The target was an MPN domain-containing protein from an unclassified Candidatus Micrarchaeota archaeon. Its binding site combined a largely hydrophobic surface, an exposed strand edge and a rim of polar and charged side chains.

Target sequence: MHEVYLHHNALQKAEKHFLKQAESRLEAMGLLSGQILSWKGQAYTVVNDYLTSENNATSVSVRFTRQAFSELAKQYHSSPRQIIIGWMHSHPGYGCFLSSTDLATQAKYFTEPFHVALVADPLKKEKGRMLLRAFKTTGPDSYRETSYAVIQKK

Starting 91-residue minibinder: GDIFMELMIAALLVIPLLQRLVRKGELDEDTLEEIKENIEDIVVYINDDGNIVITLKFLVPYYDDDGDPVFYQKYVIITIDDDGELYVEIR

The binder's first helix lay across target residues M29, L31, F69, Y76, W87 and Y109, while its first strand paired with the target's backbone at V62 and F64. A script chose the mutations, and each mutant was compared with the parent, the best design up to that point. All structures and effects here were computed, and none was confirmed by experiment.

F4V/P16A/V43I improved predicted binding and became the parent. Near the start of the binder's helix, V4 rested against target S59, where the larger phenylalanine had reached A57. A16 kept the contact with target Y76, and I43, on the strand, stayed against target R63. Removing a proline may have steadied the helix, but the mutations were not tested separately.

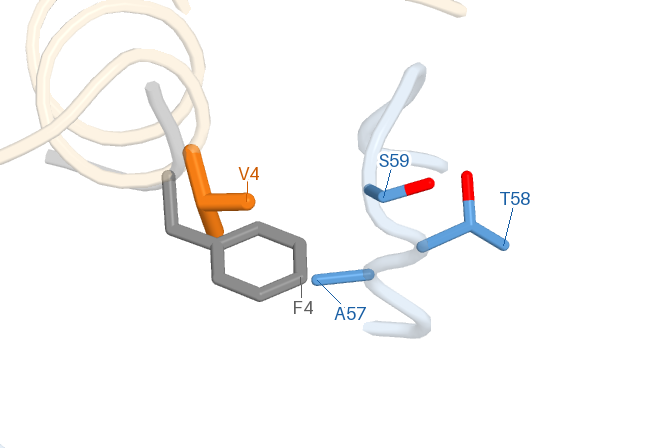
F4V beside target A57, T58 and S59, with the old side chain in gray, the new one in orange and target residues in blue. Each close-up shows one of several predicted models, with close polar atoms joined by dashes; the discussion ignores those that don't recur across predictions.

M5K/M8I was favorable in the model and was carried forward. M5, on the binder's helix, had touched target E27, M29, W87 and H89. Lysine still lay along M29 and W87 but added salt bridges to target E27 and D102, a plausible fit for a greasy patch with an acidic edge. I8 kept methionine's target partners, M29, N55 and V62.

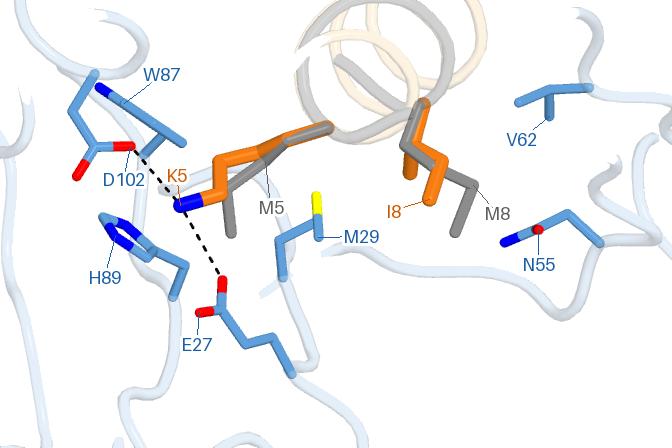
M5K and M8I among target E27, M29, N55, V62, W87, H89 and D102.

The model suggested that E40Q enhanced recognition of the target, so it was kept. On the binder's first strand, glutamate had only brushed target T65 and R66, and glutamine merely brushed R66. These contacts did not explain the gain.

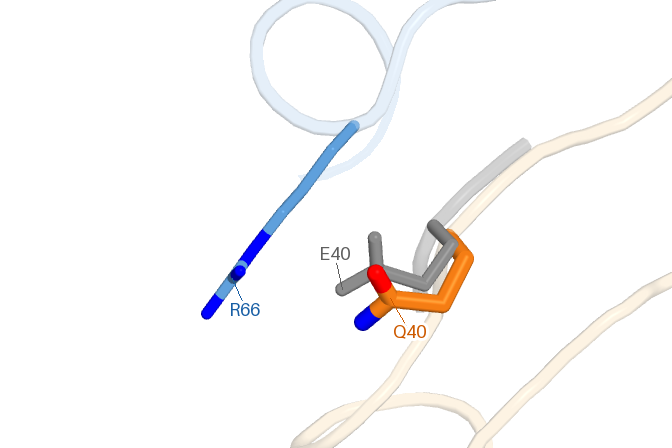
E40Q near target R66.

E6Y/I9F/L12Y sharply weakened predicted binding and was dropped. The model could not place this mutant reliably. In the parent's helix, E6 formed a salt bridge with target K108 and a hydrogen bond with Y109, while I9 and L12 nestled around target M29. Losing the charge or crowding that surface with aromatic rings could each have been responsible.

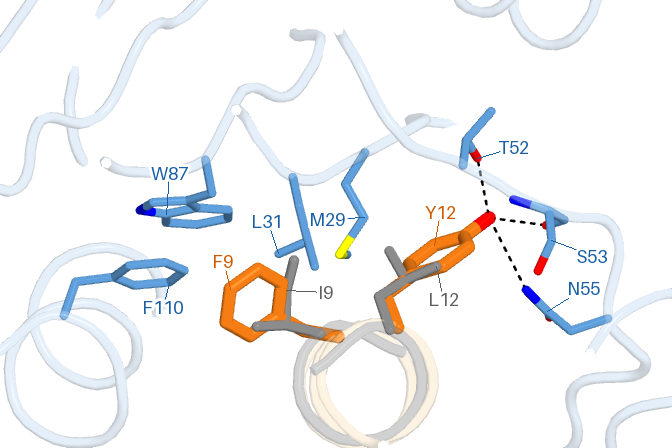
L12Y and I9F with target M29, L31, T52, S53, N55, W87 and F110.

A11G/I15V/I52V came out favorable in the prediction and became the parent. G11 only skimmed target F64, which alanine had pressed against, and V15 kept target F69 and Y76 but lost A73. Binder position 52, on the second strand, stayed peripheral. Meanwhile, binder A10, A16 and V44 gained contact with target Y109, Y76 and F64, respectively, so the smaller side chains may have let the binder settle more snugly.

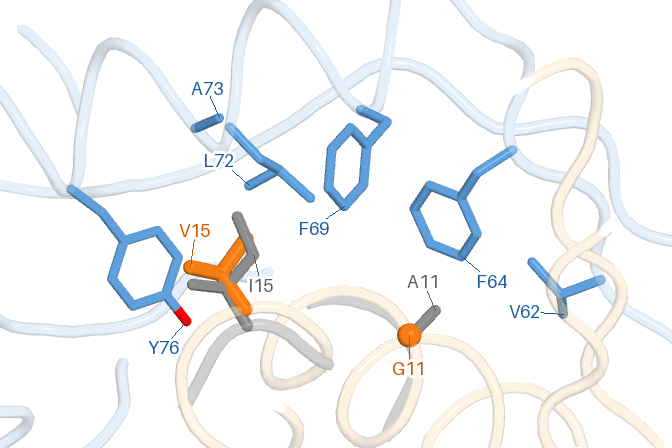
I15V and A11G with target V62, F64, F69, L72, A73 and Y76.

According to the model, A10V severely hindered recognition of the target, and it was rejected. Alanine on the binder's helix had sat against target Y109, and with valine the binding mode became uncertain. A branched side chain probably needed more room than this position offered, and valine also favors helices less.

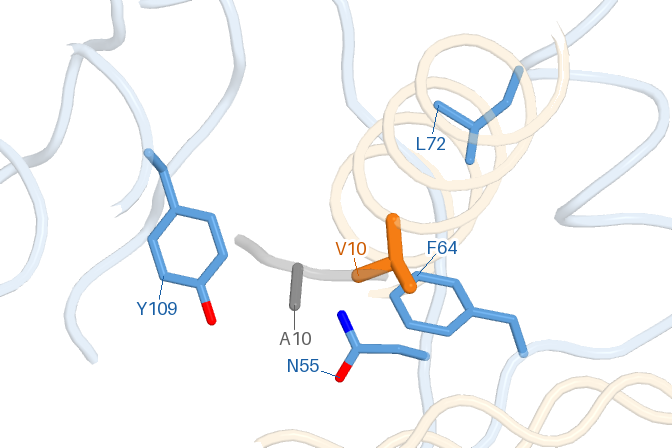
A10V laid onto the parent's pose, with target N55, F64, L72 and Y109.

I46T greatly weakened predicted binding and was discarded. Both side chains, on the binder's first strand, made only glancing contact with target V60, though neighboring binder Y45 lost its contact with target S61. A polar threonine may have disturbed the binder's own hydrophobic packing, since the direct contacts explained little.

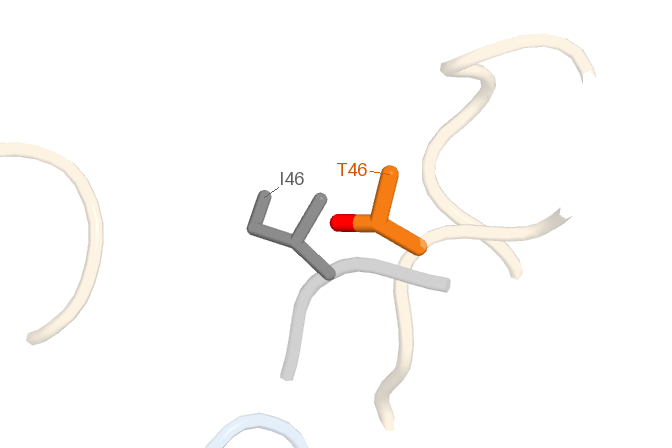
I46T, with no target residue close enough to be drawn.

V15M/G84W was strongly unfavorable in the model, and the parent stayed. The binder shifted position, and neither new side chain held a consistent contact with the target. Previously, helix residue V15 had fitted against target F69 and Y76, and G84, on the binder's fourth strand, had grazed target K108. Added bulk at either spot could have displaced the binder.

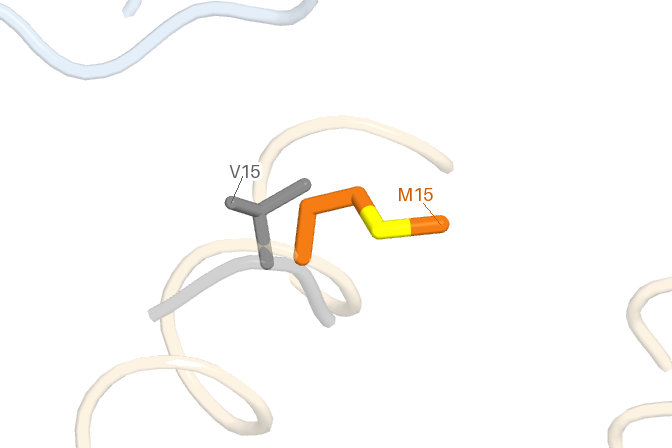
V15M, with the old binder laid onto the new pose and no target residue close enough to be drawn.

The prediction was that E6D/L7T/L13F badly hindered recognition of the target, and it was set aside. No dependable arrangement of the complex emerged. All of these positions were on the binder's helix. Aspartate shortened the side chain that had reached target K108, threonine replaced a leucine lying against target S61 and V62, and phenylalanine enlarged one fitted among target L31, I84, Y109 and F110. Any of them might have spoiled the fit.

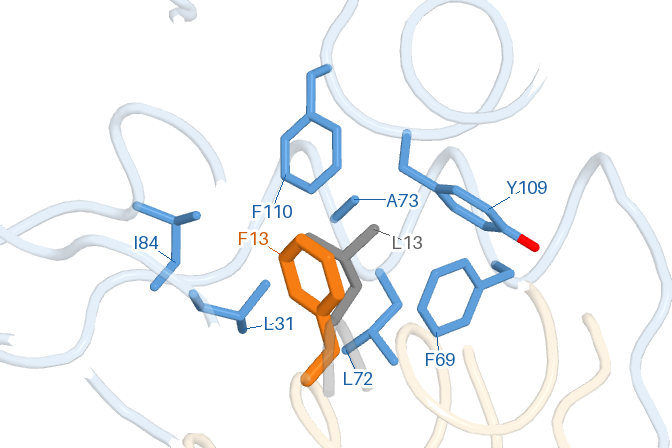
L13F with target L31, F69, L72, A73, I84, Y109 and F110.

D2N/V44F/D82E weakened predicted binding by a wide margin and was not kept. Its placement on the target was unresolved. In the parent, helix residue D2 touched target T101, and loop residue D82 lay at the fringe near target K108. Binder V44 made a backbone hydrogen bond with target V62 and leaned on F64, so a ring there might have pried the strands apart, though this was not tested alone.

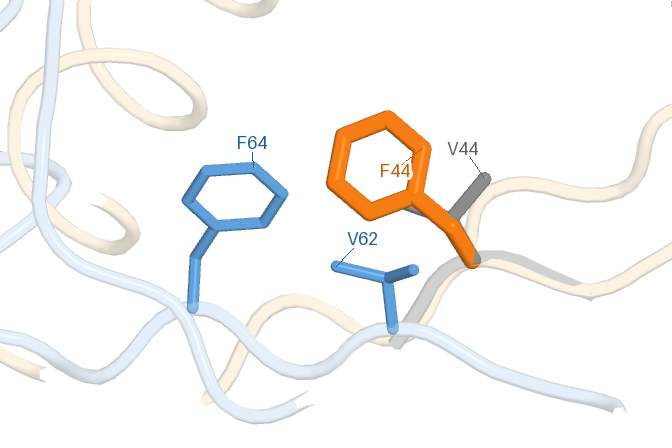
V44F laid onto the parent's pose, with target V62 and F64.

I39R/I43F was computed to be highly unfavorable and was dropped. In the binder's loop, R39 kept isoleucine's contact with target F69 and traded packing against R66 for a backbone hydrogen bond to it. F43 made fuller contact with target R63, but binder V4 and I8 lost target S59 and V62. Local gains may have cost the helix its seating, and arginine also brought a like charge toward target R66.

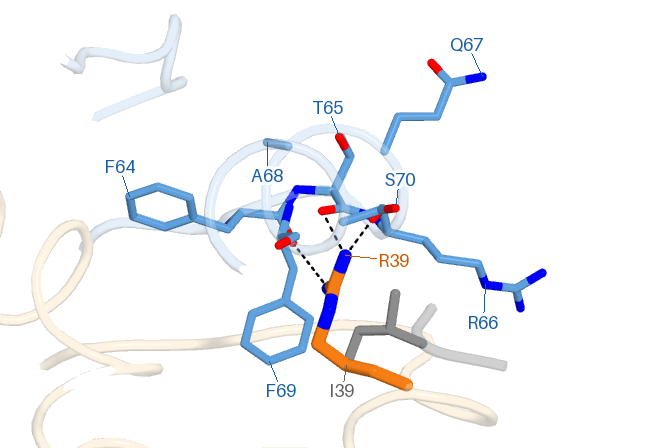
I39R beside target F64, T65, R66, Q67, A68, F69 and S70.

The model suggested that L12K/I39V/Q40N greatly hindered recognition of the target, leaving the parent in place. It found no convincing way to dock the mutant. Binder L12 had been surrounded by target M29, L31, T52, F64 and L72, a setting likely to be costly for a charge. The shorter binder residues at 39 and 40, near target R66, could also have contributed.

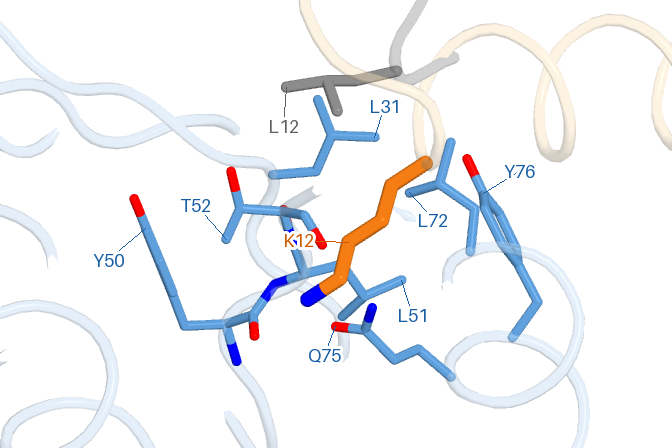
L12K laid onto the parent's pose, with target L31, Y50, L51, T52, L72, Q75 and Y76.

V4L/D41E had essentially no effect on predicted binding and was not adopted. Binder L4 reached target A57 and T58 instead of S59, and E41 preserved the strand's salt bridge with target R63. The target's loop seemed able to accommodate either aliphatic side chain.

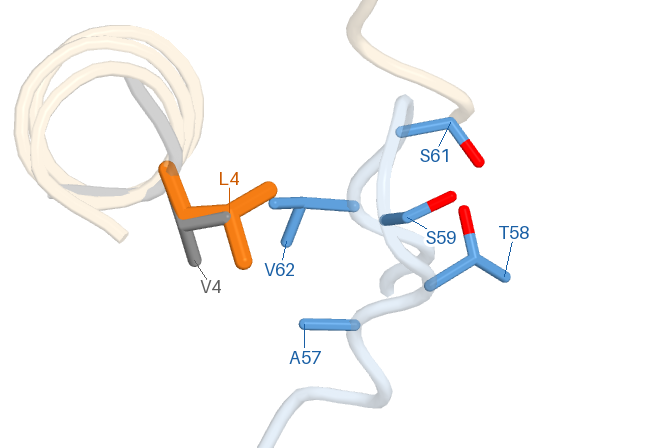
V4L with target A57, T58, S59, S61 and V62.

Q40E/D41E/I42V was favorable in the model and became the parent. Along the binder's strand, E41 retained the salt bridge with target R63, and V42 kept the backbone bond to target F64 and the contacts with F64 and F69. E40 gained a backbone hydrogen bond with target R66. Extended strand pairing may explain why this mutant succeeded despite reversing the earlier E40Q, although no mutation could be credited alone.

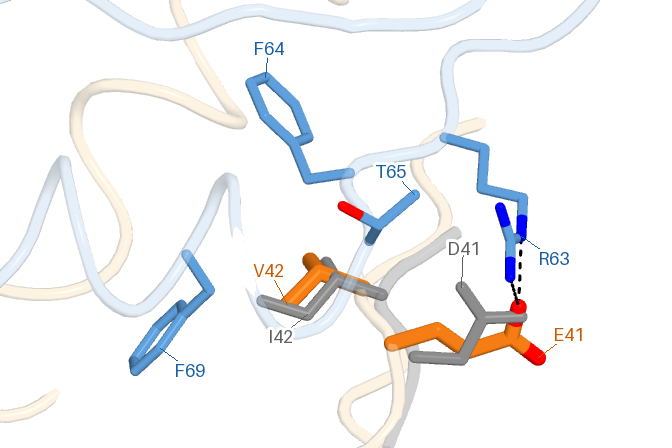
I42V and D41E with target R63, F64, T65 and F69.

In the prediction, V14S/E40Q did not appreciably affect recognition of the target, so the parent remained. Serine loosened the helix's contact with target F69, while binder L56 picked up contact with that ring, perhaps compensating. Q40 kept the backbone bond to target R66, which therefore did not require glutamate.

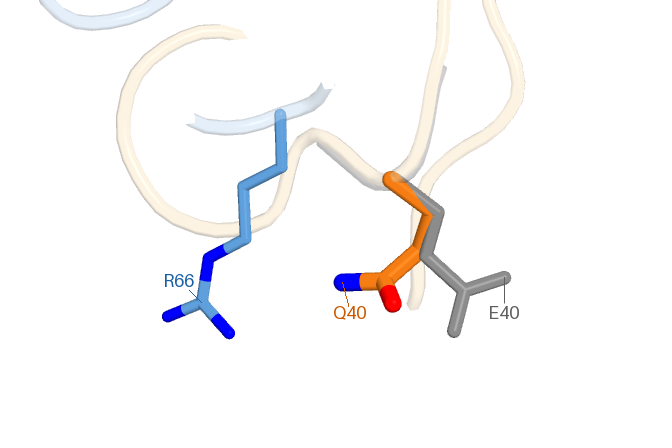
E40Q beside target R66.

V4Y/K5M/L13A markedly weakened predicted binding and was rejected. On the binder's helix, Y4 only grazed target T58 and V62. M5 touched target M29, W87 and H89 but gave up the salt bridges to E27 and D102, and A13 lost leucine's close fit with target L31, Y109 and F110. Losing both charge pairing and hydrophobic contact probably contributed.

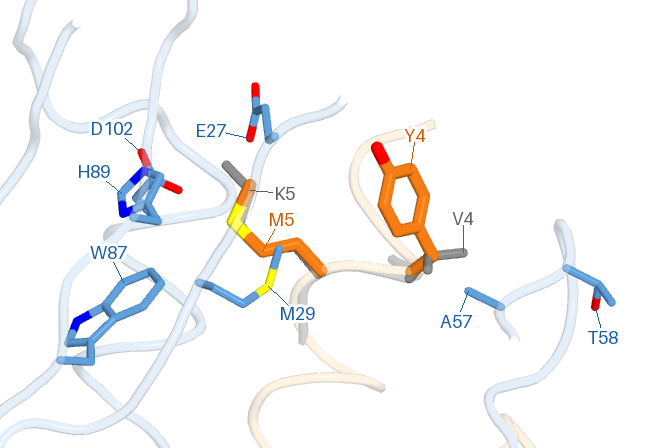
K5M and V4Y with target E27, M29, A57, T58, W87, H89 and D102.

The best design overall was the parent that emerged from Q40E/D41E/I42V. Its predicted binding was far better than the start's, and its interface was modelled with confidence. With position 40 back at glutamate, it carried F4V/M5K/M8I/A11G/I15V/P16A/D41E/I42V/V43I/I52V.

Final sequence: GDIVKELIIAGLLVVALLQRLVRKGELDEDTLEEIKENIEEVIVYINDDGNVVITLKFLVPYYDDDGDPVFYQKYVIITIDDDGELYVEIR

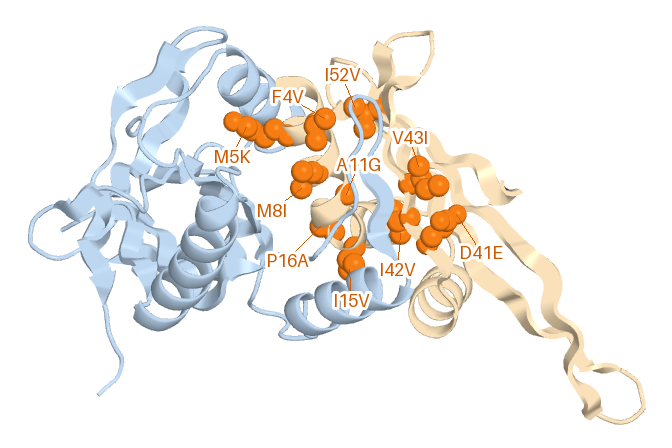
The final complex, with the target in pale blue, the binder in pale orange and side chains that differ from the start as orange spheres.

For this target, the predictions favored a closely fitted helix beside a paired strand. On the binder's helix, that meant aliphatic side chains at 7, 8, 9, 12 and 13, covering the surface around target M29, L31 and V62, and small residues at 10, 11, 15 and 16. At the rim, it meant binder K5 reaching target E27 and D102, E6 reaching target K108, and an acid at 41 facing target R63. The strand paired with the target's backbone through binder positions 40, 42 and 44, with compact hydrophobic side chains at 42 and 44. Binder positions 4, 14 and 40 allowed some variation.

The clearest things to avoid, each computed in isolation, were valine at binder position 10 and threonine at 46. Combined mutants also argued, less directly, against aromatic bulk in the fitted hydrophobic positions, a charge at 12, and removing the helix's salt bridges.